One aspartate stands out at this site on the target, ribonuclease M5 from Mycoplasmatota. It is the only acidic residue in a patch that otherwise offers lysines and an arginine, some asparagines, and a run of greasy and aromatic side chains. A binder therefore has one obvious place for a positive charge, and much else to cover by shape and nonpolar contact. The binder here is a minibinder of 65 residues folded into three helices.

Target, ribonuclease M5: MNYKQVIVVEGTHDEQKIKSIYPNIDCIVTNGSEISRETLNLIYQTSLIRDVVLFLDPDFPGKKITNEILNTKGNFKIAYINKMKALNKTNTKVGIEHCNKEDIVLALNNLISLDYTRDSITRLDLLRRGLISNENSASKRSVLCEKLNIPYVNGKALLRNLNMLGIKLERIDEIIDEFKS

Starting binder: SEEEARRAAVILKGLGENEDYFKFLLRARVRAHRAEAGLSLDDEDIEEDAEERYRKLLAYYEAQL

Modelled complex:
């Protein structure tokens, strides 16, 4: 775990369990079976500057909250524990708080990203970054391609090539930030 | 690296044992993507797309073994 990581959990008991293992880790608690707009925005904004890990309960409410967070278009990773390992002693409640330490550590060390599918970058992503349909787009694409060590191409071909190569928006944004310097 | 291969093996086991959970998440993401791109939202097309995405997710980690 590094200092940039923030773990999203469902309740304060889940937070307490994780902090018993990682005392200095930051958590965001979603509270309840529904997540507020304010909490969704906090999670999204946090994902722009820190590594955000989704670690909701492995049940239907937790899956639903996970999807709502993923739909904010932030960059997230998922820690997952099988539901059978998250049951309390009577098998009546599901929660990360009921997991043993070893299972929590394993989940947090083996993060899953659903963004590996080839088409993670959209035309709108390039447009918002001035890489297409803007006066200086060709110049920006040229610098980006040089920094990525790929051939210079037009905007449509760039979109296809970035997705084919599995390049993430975060890497593009890092390069654009260096370009402004 | 050997550490990346060990992590990939753990992740692959987790994905396989929890296929329905990850397919549920992928269906939601596929639906959102397809709606934004103006593609079909028919349940059969979403399921086929999500199945392909799940297979690609497995392949990504298999390549690290």
């Amino acid at each position: 775990m590094n200092y940039k990581q923030v773990i999203v959990v469902e309740g304060t008991h889940d937070e307490q369990k994780i902090k018993s293992i990682y005392p200095n880790i930051d958590c965001i608690v979603t509270n309840g079976s529904e997540i507020s707009r304010e909490t969704l925005n906090l999670i999204y904004q946090t994902s722009l500057i820190r590594d955000v890990v989704l670690f909701l309960d492995p049940d239907f409410p937790g899956k639903k909250i996970t999807n709502e967070i993923l739909n904010t278009k932030g960059n997230f990773k998922i820690a997952y524990i099988n539901k059978m390992k998250a049951l309390n002693k009577t098998n009546t409640k599901v929660g990360i708080e009921h997991c043993n330490k070893e299972d929590i550590v394993l989940a947090l060390n083996n993060l899953i990203s659903l963004d590996y599918t080839r088409d993670s970058i959209t035309r709108l992503d390039l447009l918002r970054r001035g890489l297409i349909s803007n006066e200086n787009s060709a110049s920006k694409r040229s610098v980006l391609c040089e920094k990525l060590n790929i051939p210079y191409v037009n905007g449509k071909a760039l979109l296809r090539n970035l997705n084919m190569l599995g390049i993430k928006l975060e890497r593009i944004d890092e390069i654009i930030d260096e370009f402004k310097s | 690296s050997e550490e990346e291969a060990r992590r990939a093996a753990v992740i692959l086991k987790g994905l396989g044992e929890n296929e329905d959970y990850f397919k549920f998440l992928l269906r939601a993401r596929v639906r959102a993507h397809r709606a934004e791109a103006g593609l079909s939202l028919d349940d059969e097309d979403i399921e086929e797309d999500a199945e392909e995405r799940y297979r690609k997710l497995l392949a990504y980690y298999e390549a690290q073994l």

That aspartate is the target's Asp115. In the starting model the binder's Arg29, in helix 2, forms a salt bridge with it. Around this pair, helix 2 also covers the target's Lys63, Thr66, Asn67 and Leu114, helix 1 lies along Asn110 and Ile112, and helix 3 leans on Tyr116. Every structure and every outcome below is computed, judged from the modelled complex and its interface rather than measured, so whether any of these designs really binds is unknown. Each mutant is compared with the parent, the best design so far.

The first mutant carries A32V and D45E. Ala32, in helix 2, only grazes the target's Asn71, and Asp45, in helix 3, has no steady contact. Due to these edits, the interaction is predicted to be reinforced, and the mutant becomes the parent. Val32 now rests against Asn71 and Lys73, while nearby Ala28 trades Asn67 for Leu70. The likely reason is that valine's larger nonpolar side chain covers more surface. Glu45 keeps the charge and still touches nothing, though the two edits were not separated.

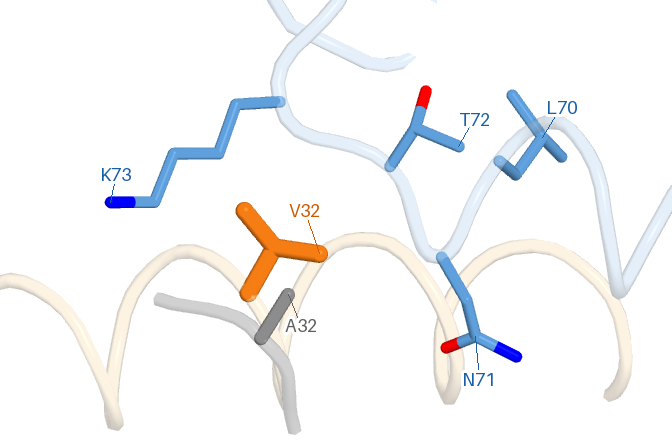
A32V in close-up, with the old side chain gray, the new one orange and the target's Leu70, Asn71, Thr72 and Lys73 blue; the old binder is laid onto the new pose. In every panel, a dashed line is a polar contact in that particular model; the text follows the consensus of the predictions, so the two can differ.

The next mutant has one edit, R53D. Arg53, in helix 3, hydrogen-bonds to the backbone of the target's Thr117 and lies against Thr117 and Arg118. R53D is predicted to make binding much weaker, so the parent stays. Asp53 has no steady contact, and the whole pose shifts, with Arg29 losing its hydrogen bonds to the backbone of Leu70 and Thr72. Aspartate is shorter and carries the opposite charge, which probably explains the lost contact; how much of the damage comes from the shift is unclear.

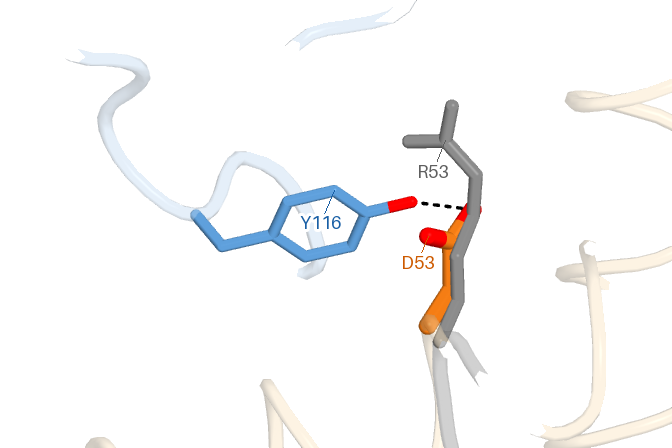
R53D in close-up near the target's Tyr116, with the old binder laid onto the new pose.

R31I comes next. Arg31, in helix 2, is only marginally in reach of the target's Asn71. The model says R31I weakens the interface with the target, and the parent is kept. Ile31 makes no steady contact. Elsewhere, Leu25 and Ala28 both lose Leu70, while Glu36 gains a salt bridge with Lys73. So little happens at position 31 itself that its contacts do not explain the result.

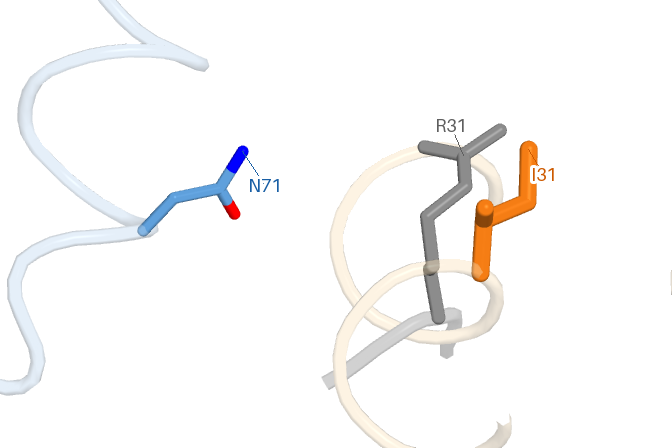
R31I in close-up, with the target's Asn71.

Two edits in helix 2 follow together, Y21W and R29I. Tyr21 lies against the target's Lys63 and Tyr80. Arg29 does more: it hydrogen-bonds to the backbone of Leu70, Thr72 and Gly74, rests on Leu70 and Leu114, and forms the salt bridge with Asp115. Taken as a pair, these edits may well bind the target far less tightly than the parent, which stays in place. Trp21 keeps both old contacts and adds Pro58. Ile29 still meets Leu70 and Leu114, and now Arg118, but cannot make the salt bridge or the hydrogen bonds. Losing that charge is a plausible cause, although the pair does not isolate it.

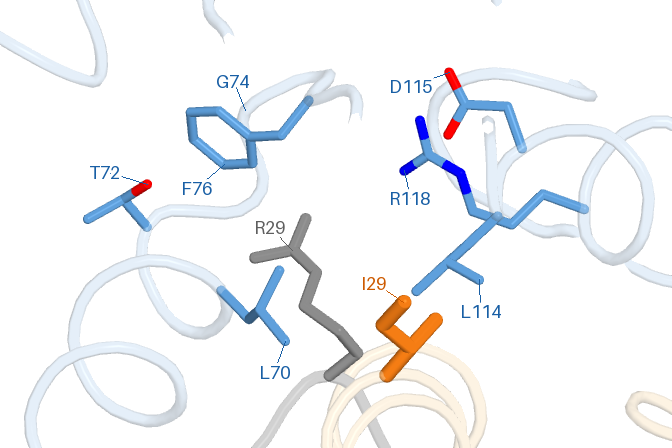
R29I in close-up, with the target's Leu70, Thr72, Gly74, Phe76, Leu114, Asp115 and Arg118.

K56R changes one basic residue of helix 3 for another. Lys56 forms a salt bridge with the target's Asp119. Due to K56R, the interaction is predicted to be reinforced, and this mutant becomes the parent. Arg56 gives up the salt bridge and lies against Asn163 instead; Leu25 gains Asn67, while Phe24 loses Lys63. The positive charge is kept, but the contacts do not clearly explain the gain.

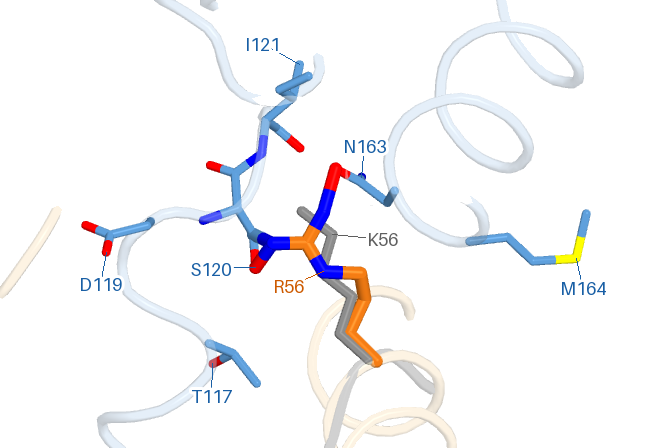
K56R in close-up, with the target's Thr117, Asp119, Ser120, Ile121, Asn163 and Met164; the old binder is laid onto the new pose.

Three edits arrive together in the next mutant: L15Y, L25F and H33Y. Leu15, in helix 1, rests on the target's Ile112. Leu25, in helix 2, sits among Thr66, Asn67, Leu70 and Leu114. His33, also in helix 2, hydrogen-bonds to Asp115 and touches Arg118. Together these edits are predicted to make binding much weaker, and the parent stays. Tyr15 loses steady contact, Phe25 swaps Asn67 and Leu114 for Lys63 and Ile78, and Tyr33 keeps only Arg118. The larger rings may fit poorly where the smaller side chains sat, but no single edit can be blamed.

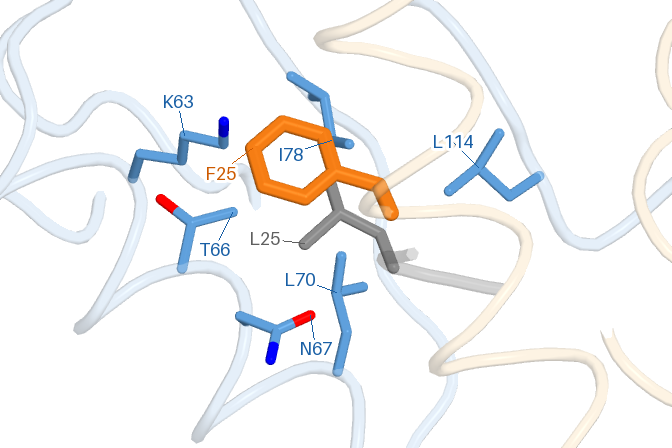
L25F in close-up, with the target's Lys63, Thr66, Asn67, Leu70, Ile78 and Leu114.

The following mutant combines G14I, L39E and E62R. Gly14, in helix 1, just reaches the target's Tyr80; Leu39, in a loop, and Glu62, in helix 3, have no steady contact. The model says this set strengthens the interface with the target, and the mutant is the new parent. Ile14 now lies against Tyr80 and Ile112. Asn18 gains a hydrogen bond to Tyr80, and Tyr61 gains one to the backbone of Ser113, while Val10 loses Leu106. A nonpolar side chain where glycine had none is the likeliest help, since Glu39 and Arg62 still touch nothing, but the edits were not tested apart.

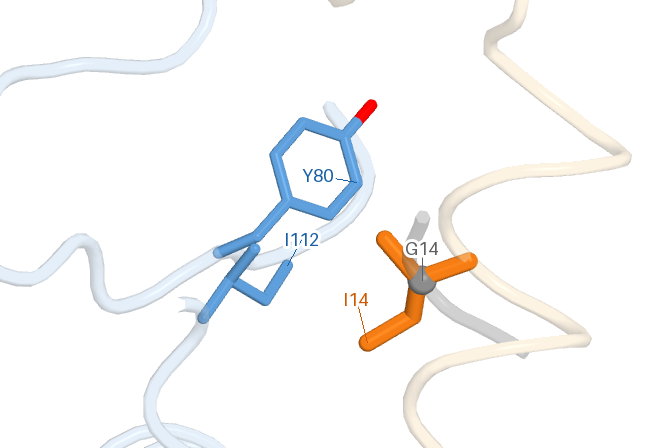
G14I in close-up, with the target's Tyr80 and Ile112.

V10T and V32K are tried on this parent. Val10, in helix 1, rests on the target's Asn110; Val32 covers Asn71, Thr72 and Lys73. As a pair, they may well bind the target less tightly than the parent, which is retained. Thr10 keeps Asn110. Lys32 keeps Thr72 and Lys73 but loses Asn71, and Ile14 loses Ile112. A plausible reason is that Lys32 brings a positive charge beside the target's Lys73, though V10T may contribute.

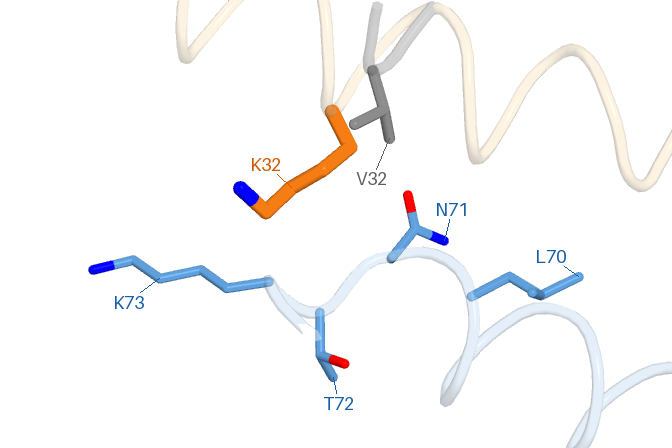
V32K in close-up, with the target's Leu70, Asn71, Thr72 and Lys73.

Next come F22L and A28N, both in helix 2. Phe22 lies against the target's Tyr80 and Ile112, and Ala28 sits close on Leu70 and Asn71. Due to F22L and A28N, the interaction is predicted to be badly undermined, and the parent stays. Leu22 only brushes Leu114. Asn28 gains a hydrogen bond to Asn67 but loses its old contacts, and Tyr21 loses Tyr80. Leucine has no aromatic ring to set against Tyr80, which may matter, but the share owed to each edit is unknown.

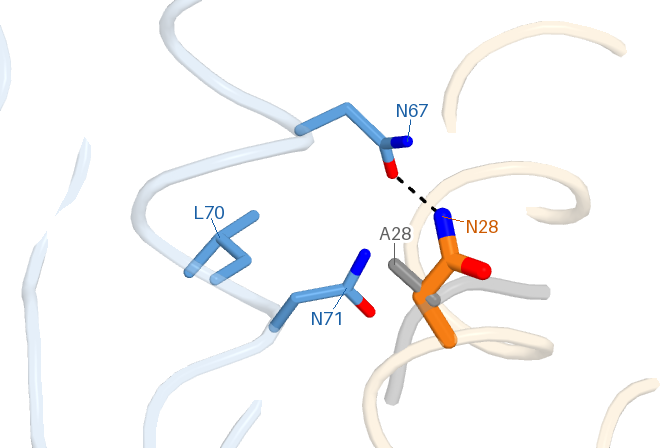
A28N in close-up, with the target's Asn67, Leu70 and Asn71.

Another helix 2 set follows: Y21F, L25M and R29H. In the parent, Tyr21 meets the target's Lys63 and Tyr80, Leu25 sits among Thr66, Asn67, Leu70 and Leu114, and Arg29 holds Asp115 and the backbone of Leu70, Thr72 and Gly74. The combination is predicted to make binding much weaker, so the parent is unchanged. Phe21 keeps both contacts. Met25 keeps Thr66 and Asn67 but loses the two leucines, and His29 is left with a hydrogen bond to Asn71. Histidine is shorter than arginine and usually less charged, a likely part of the loss, though not one isolated here.

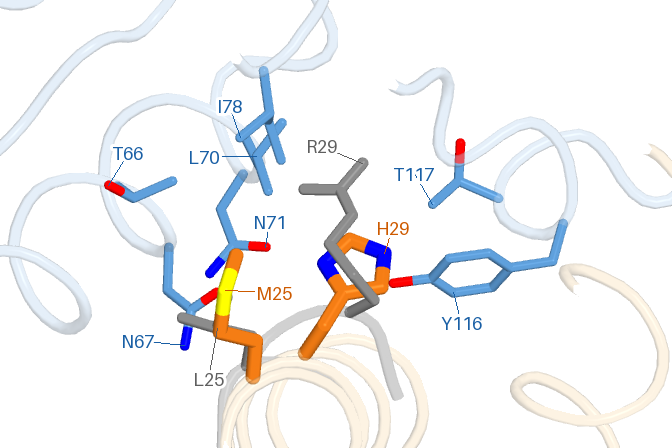
R29H and L25M in close-up, with the target's Thr66, Asn67, Leu70, Asn71, Ile78, Tyr116 and Thr117.

A28R now changes position 28 by itself. Ala28 lies against the target's Leu70 and Asn71. The model says A28R greatly weakens the interface with the target, and the parent stays. Locally Arg28 looks busy: it keeps both contacts and hydrogen-bonds to Asn67 and Asn71. But Tyr21 and Phe22 both lose Tyr80, and Val32 loses Thr72. The likely reason is size: a long side chain where a small one fitted closely may disturb its neighbors.

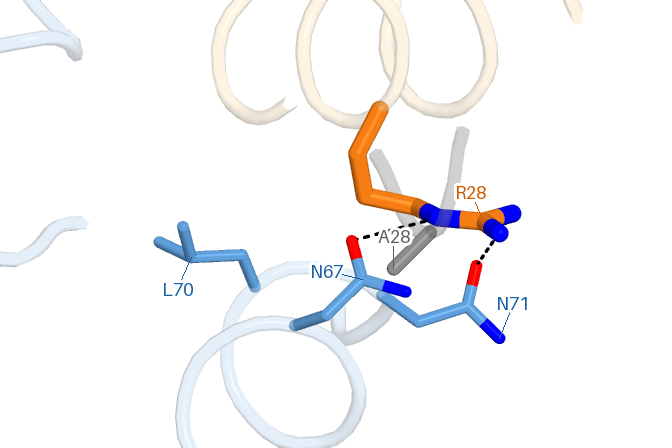
A28R in close-up, with the target's Asn67, Leu70 and Asn71.

The next mutant pairs R7H with Y60F. Arg7, in helix 1, hydrogen-bonds to the backbone of the target's Asn109; Tyr60, in helix 3, lies against Tyr116 and Gly166. Together they may well bind the target about as tightly as the parent, which is kept. His7 turns to Asn110, with a hydrogen bond there, and Phe60 keeps Tyr116 while trading Gly166 for Met164. Tyr61 loses its hydrogen bond to Ser113. Phe60 preserves the aromatic ring facing Tyr116, which may be why the change is tolerated.

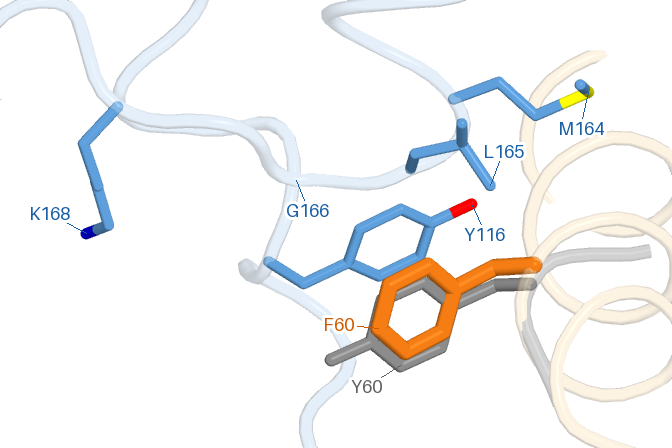
Y60F in close-up, with the target's Tyr116, Met164, Leu165, Gly166 and Lys168.

R7K, V32I and E36R are then made together. Arg7 holds the backbone of the target's Asn109, Val32 covers Asn71, Thr72 and Lys73, and Glu36, in helix 2, touches Lys73 and forms a salt bridge with Arg118. Due to these edits, the interaction is predicted to be undermined, and the parent stays. Lys7 hovers near Asn109 and Asn110 without a hydrogen bond, Ile32 loses Lys73, and Arg36 exchanges the salt bridge for a hydrogen bond to the backbone of Lys73. The bond lost at position 7 may contribute, but the edits are not separated.

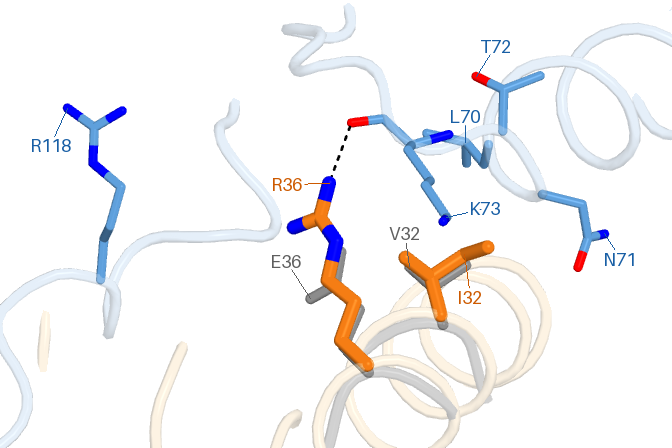
V32I and E36R in close-up, with the target's Leu70, Asn71, Thr72, Lys73 and Arg118.

R56K returns position 56 to its original lysine in the current parent. Arg56 here rests on the target's Tyr116. R56K is predicted to make binding no different, and the parent is kept. Lys56 only skims Tyr116, and Phe22 loses Tyr80. Both residues are long and positively charged, which may be enough at this spot; the advantage arginine showed earlier does not reappear in this background.

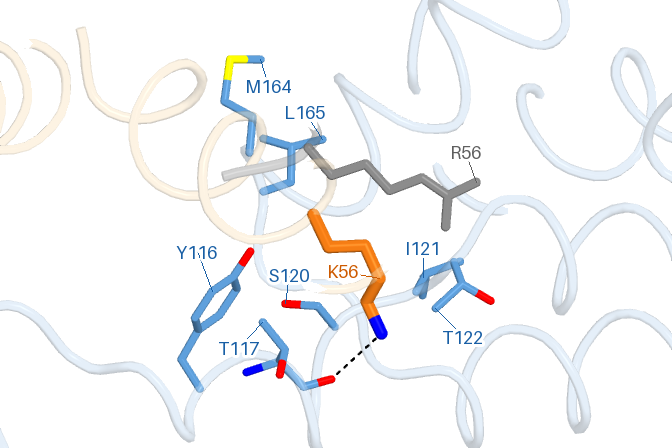
R56K in close-up, with the target's Tyr116, Thr117, Ser120, Ile121, Thr122, Met164 and Leu165.

I11Y alters helix 1. Ile11 lies against the target's Asn110 and Ile112. The model says I11Y weakens the interface with the target, so the parent stays. Tyr11 keeps both contacts, adds Leu111, and hydrogen-bonds to that residue's backbone. Yet Tyr21 and Phe22 lose Tyr80, and Tyr61 loses Ser113. The bulkier side chain probably gains locally at the expense of contacts elsewhere.

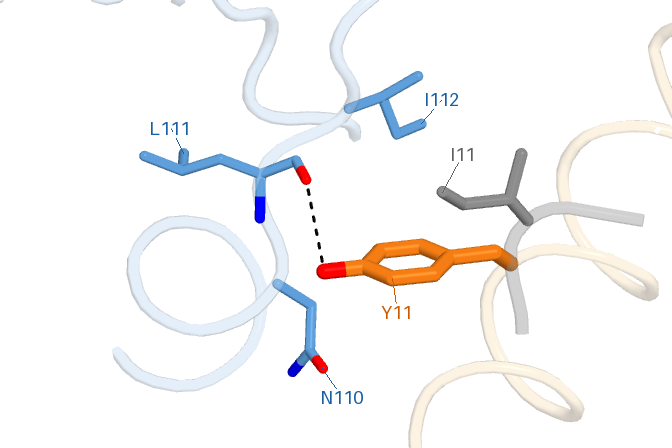
I11Y in close-up, with the target's Asn110, Leu111 and Ile112.

E36L tests position 36 alone. Glu36 touches the target's Lys73 and pairs with Arg118. Taken alone, the E36L variant may well bind the target as tightly as the parent, which is retained. Leu36 stays on Lys73 and adds Leu165. That nonpolar contact may offset the lost salt bridge.

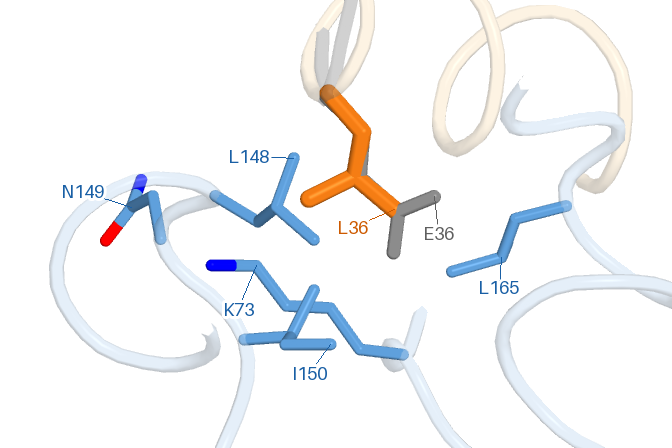
E36L in close-up, with the target's Lys73, Leu148, Asn149, Ile150 and Leu165; the old binder is laid onto the new pose.

F24Y and E36K form the next mutant. Phe24, in helix 2, rests on the target's Asn67, and Glu36 has the contacts just described. Due to these two edits, the interaction is predicted to be undisturbed, and the parent stays. Tyr24 keeps Asn67 and adds a hydrogen bond to it, while Lys36 has no steady contact. Either the contacts of Glu36 are worth little, or Tyr24's polar contact makes up for them.

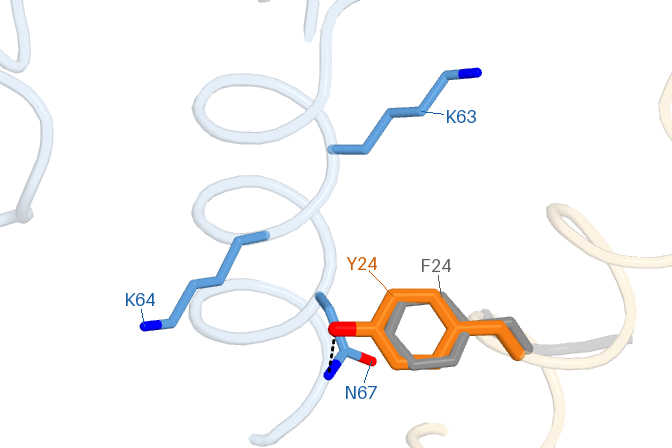
F24Y in close-up, with the target's Lys63, Lys64 and Asn67.

L26V, R31Y and E36Q are made together in helix 2. Leu26 rests on the target's Leu114, Arg31 is marginally near Asn71, and Glu36 meets Lys73 and Arg118. As a set, they are predicted to make binding much weaker, and the parent stays. Val26 scarcely reaches Leu114, Tyr31 touches nothing steadily, and Gln36 keeps Lys73 and hydrogen-bonds to Arg118. Arg7 loses Asn109, and Ala28 loses Leu70. Valine's smaller size may cost contact with Leu114, but the set does not prove it.

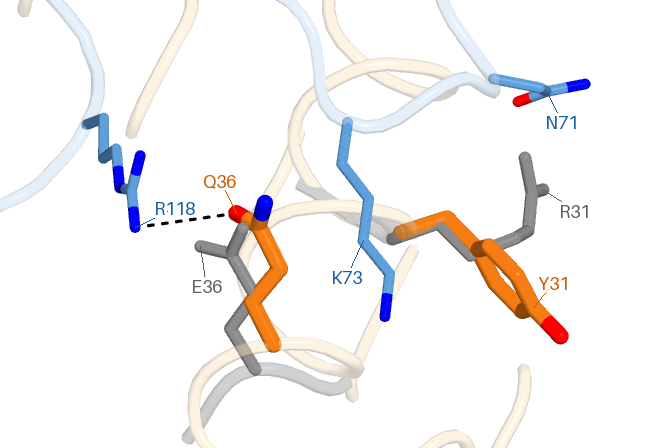
E36Q and R31Y in close-up, with the target's Asn71, Lys73 and Arg118.

That was the last mutant. The best design overall is the one that gained G14I, L39E and E62R, on top of A32V, D45E and K56R. It is predicted to bind far better than the starting binder.

Best design: SEEEARRAAVILKILGENEDYFKFLLRARVRVHRAEAGESLDDEEIEEDAEERYRRLLAYYRAQL

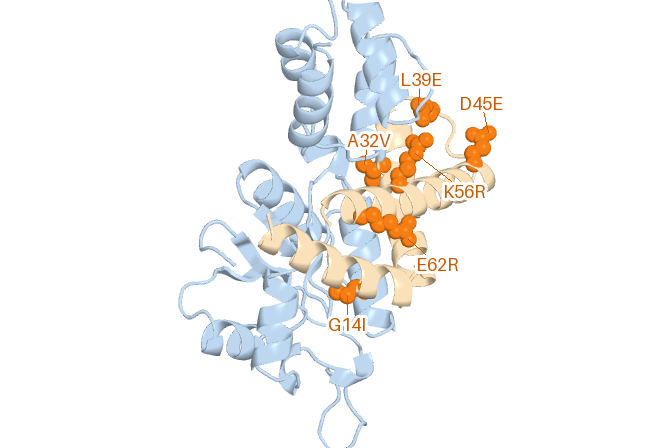
The whole final complex, with the target pale blue, the binder pale orange, and the side chains that differ from the start shown as orange spheres.

What does this target want from a binder? The predictions favor a helix 2 that fits closely, with a long positive side chain at its center. Arg29 answers Asp115 and the nearby backbone, and both mutants that replaced it fared far worse, though always alongside other edits. Position 28 wants something small: arginine alone was strongly disfavored there, and asparagine fared badly in company. Leucine at 25 and 26, facing Leu114, and phenylalanine at 22, facing Tyr80 and Ile112, look worth keeping, with the same caution about combined edits. Position 32 seems to suit a modest nonpolar side chain such as valine, and lysine beside Lys73 looks risky.

Along helix 1, the predictions favor nonpolar side chains facing Ile112 and Tyr80: isoleucine at 11 rather than tyrosine, and probably isoleucine at 14. On helix 3, Arg53 should not become aspartate, an aromatic ring at 60 suits Tyr116, and position 56 accepts either long basic residue. Position 36 is forgiving, since leucine does as well as glutamate there. Arginine at 31 is better not exchanged for isoleucine, even though its contacts do not show why.

The broader caution is to judge an edit by the whole interface. A28R and I11Y both gain local hydrogen bonds, yet both are predicted to bind less well, as contacts with Tyr80 disappear elsewhere.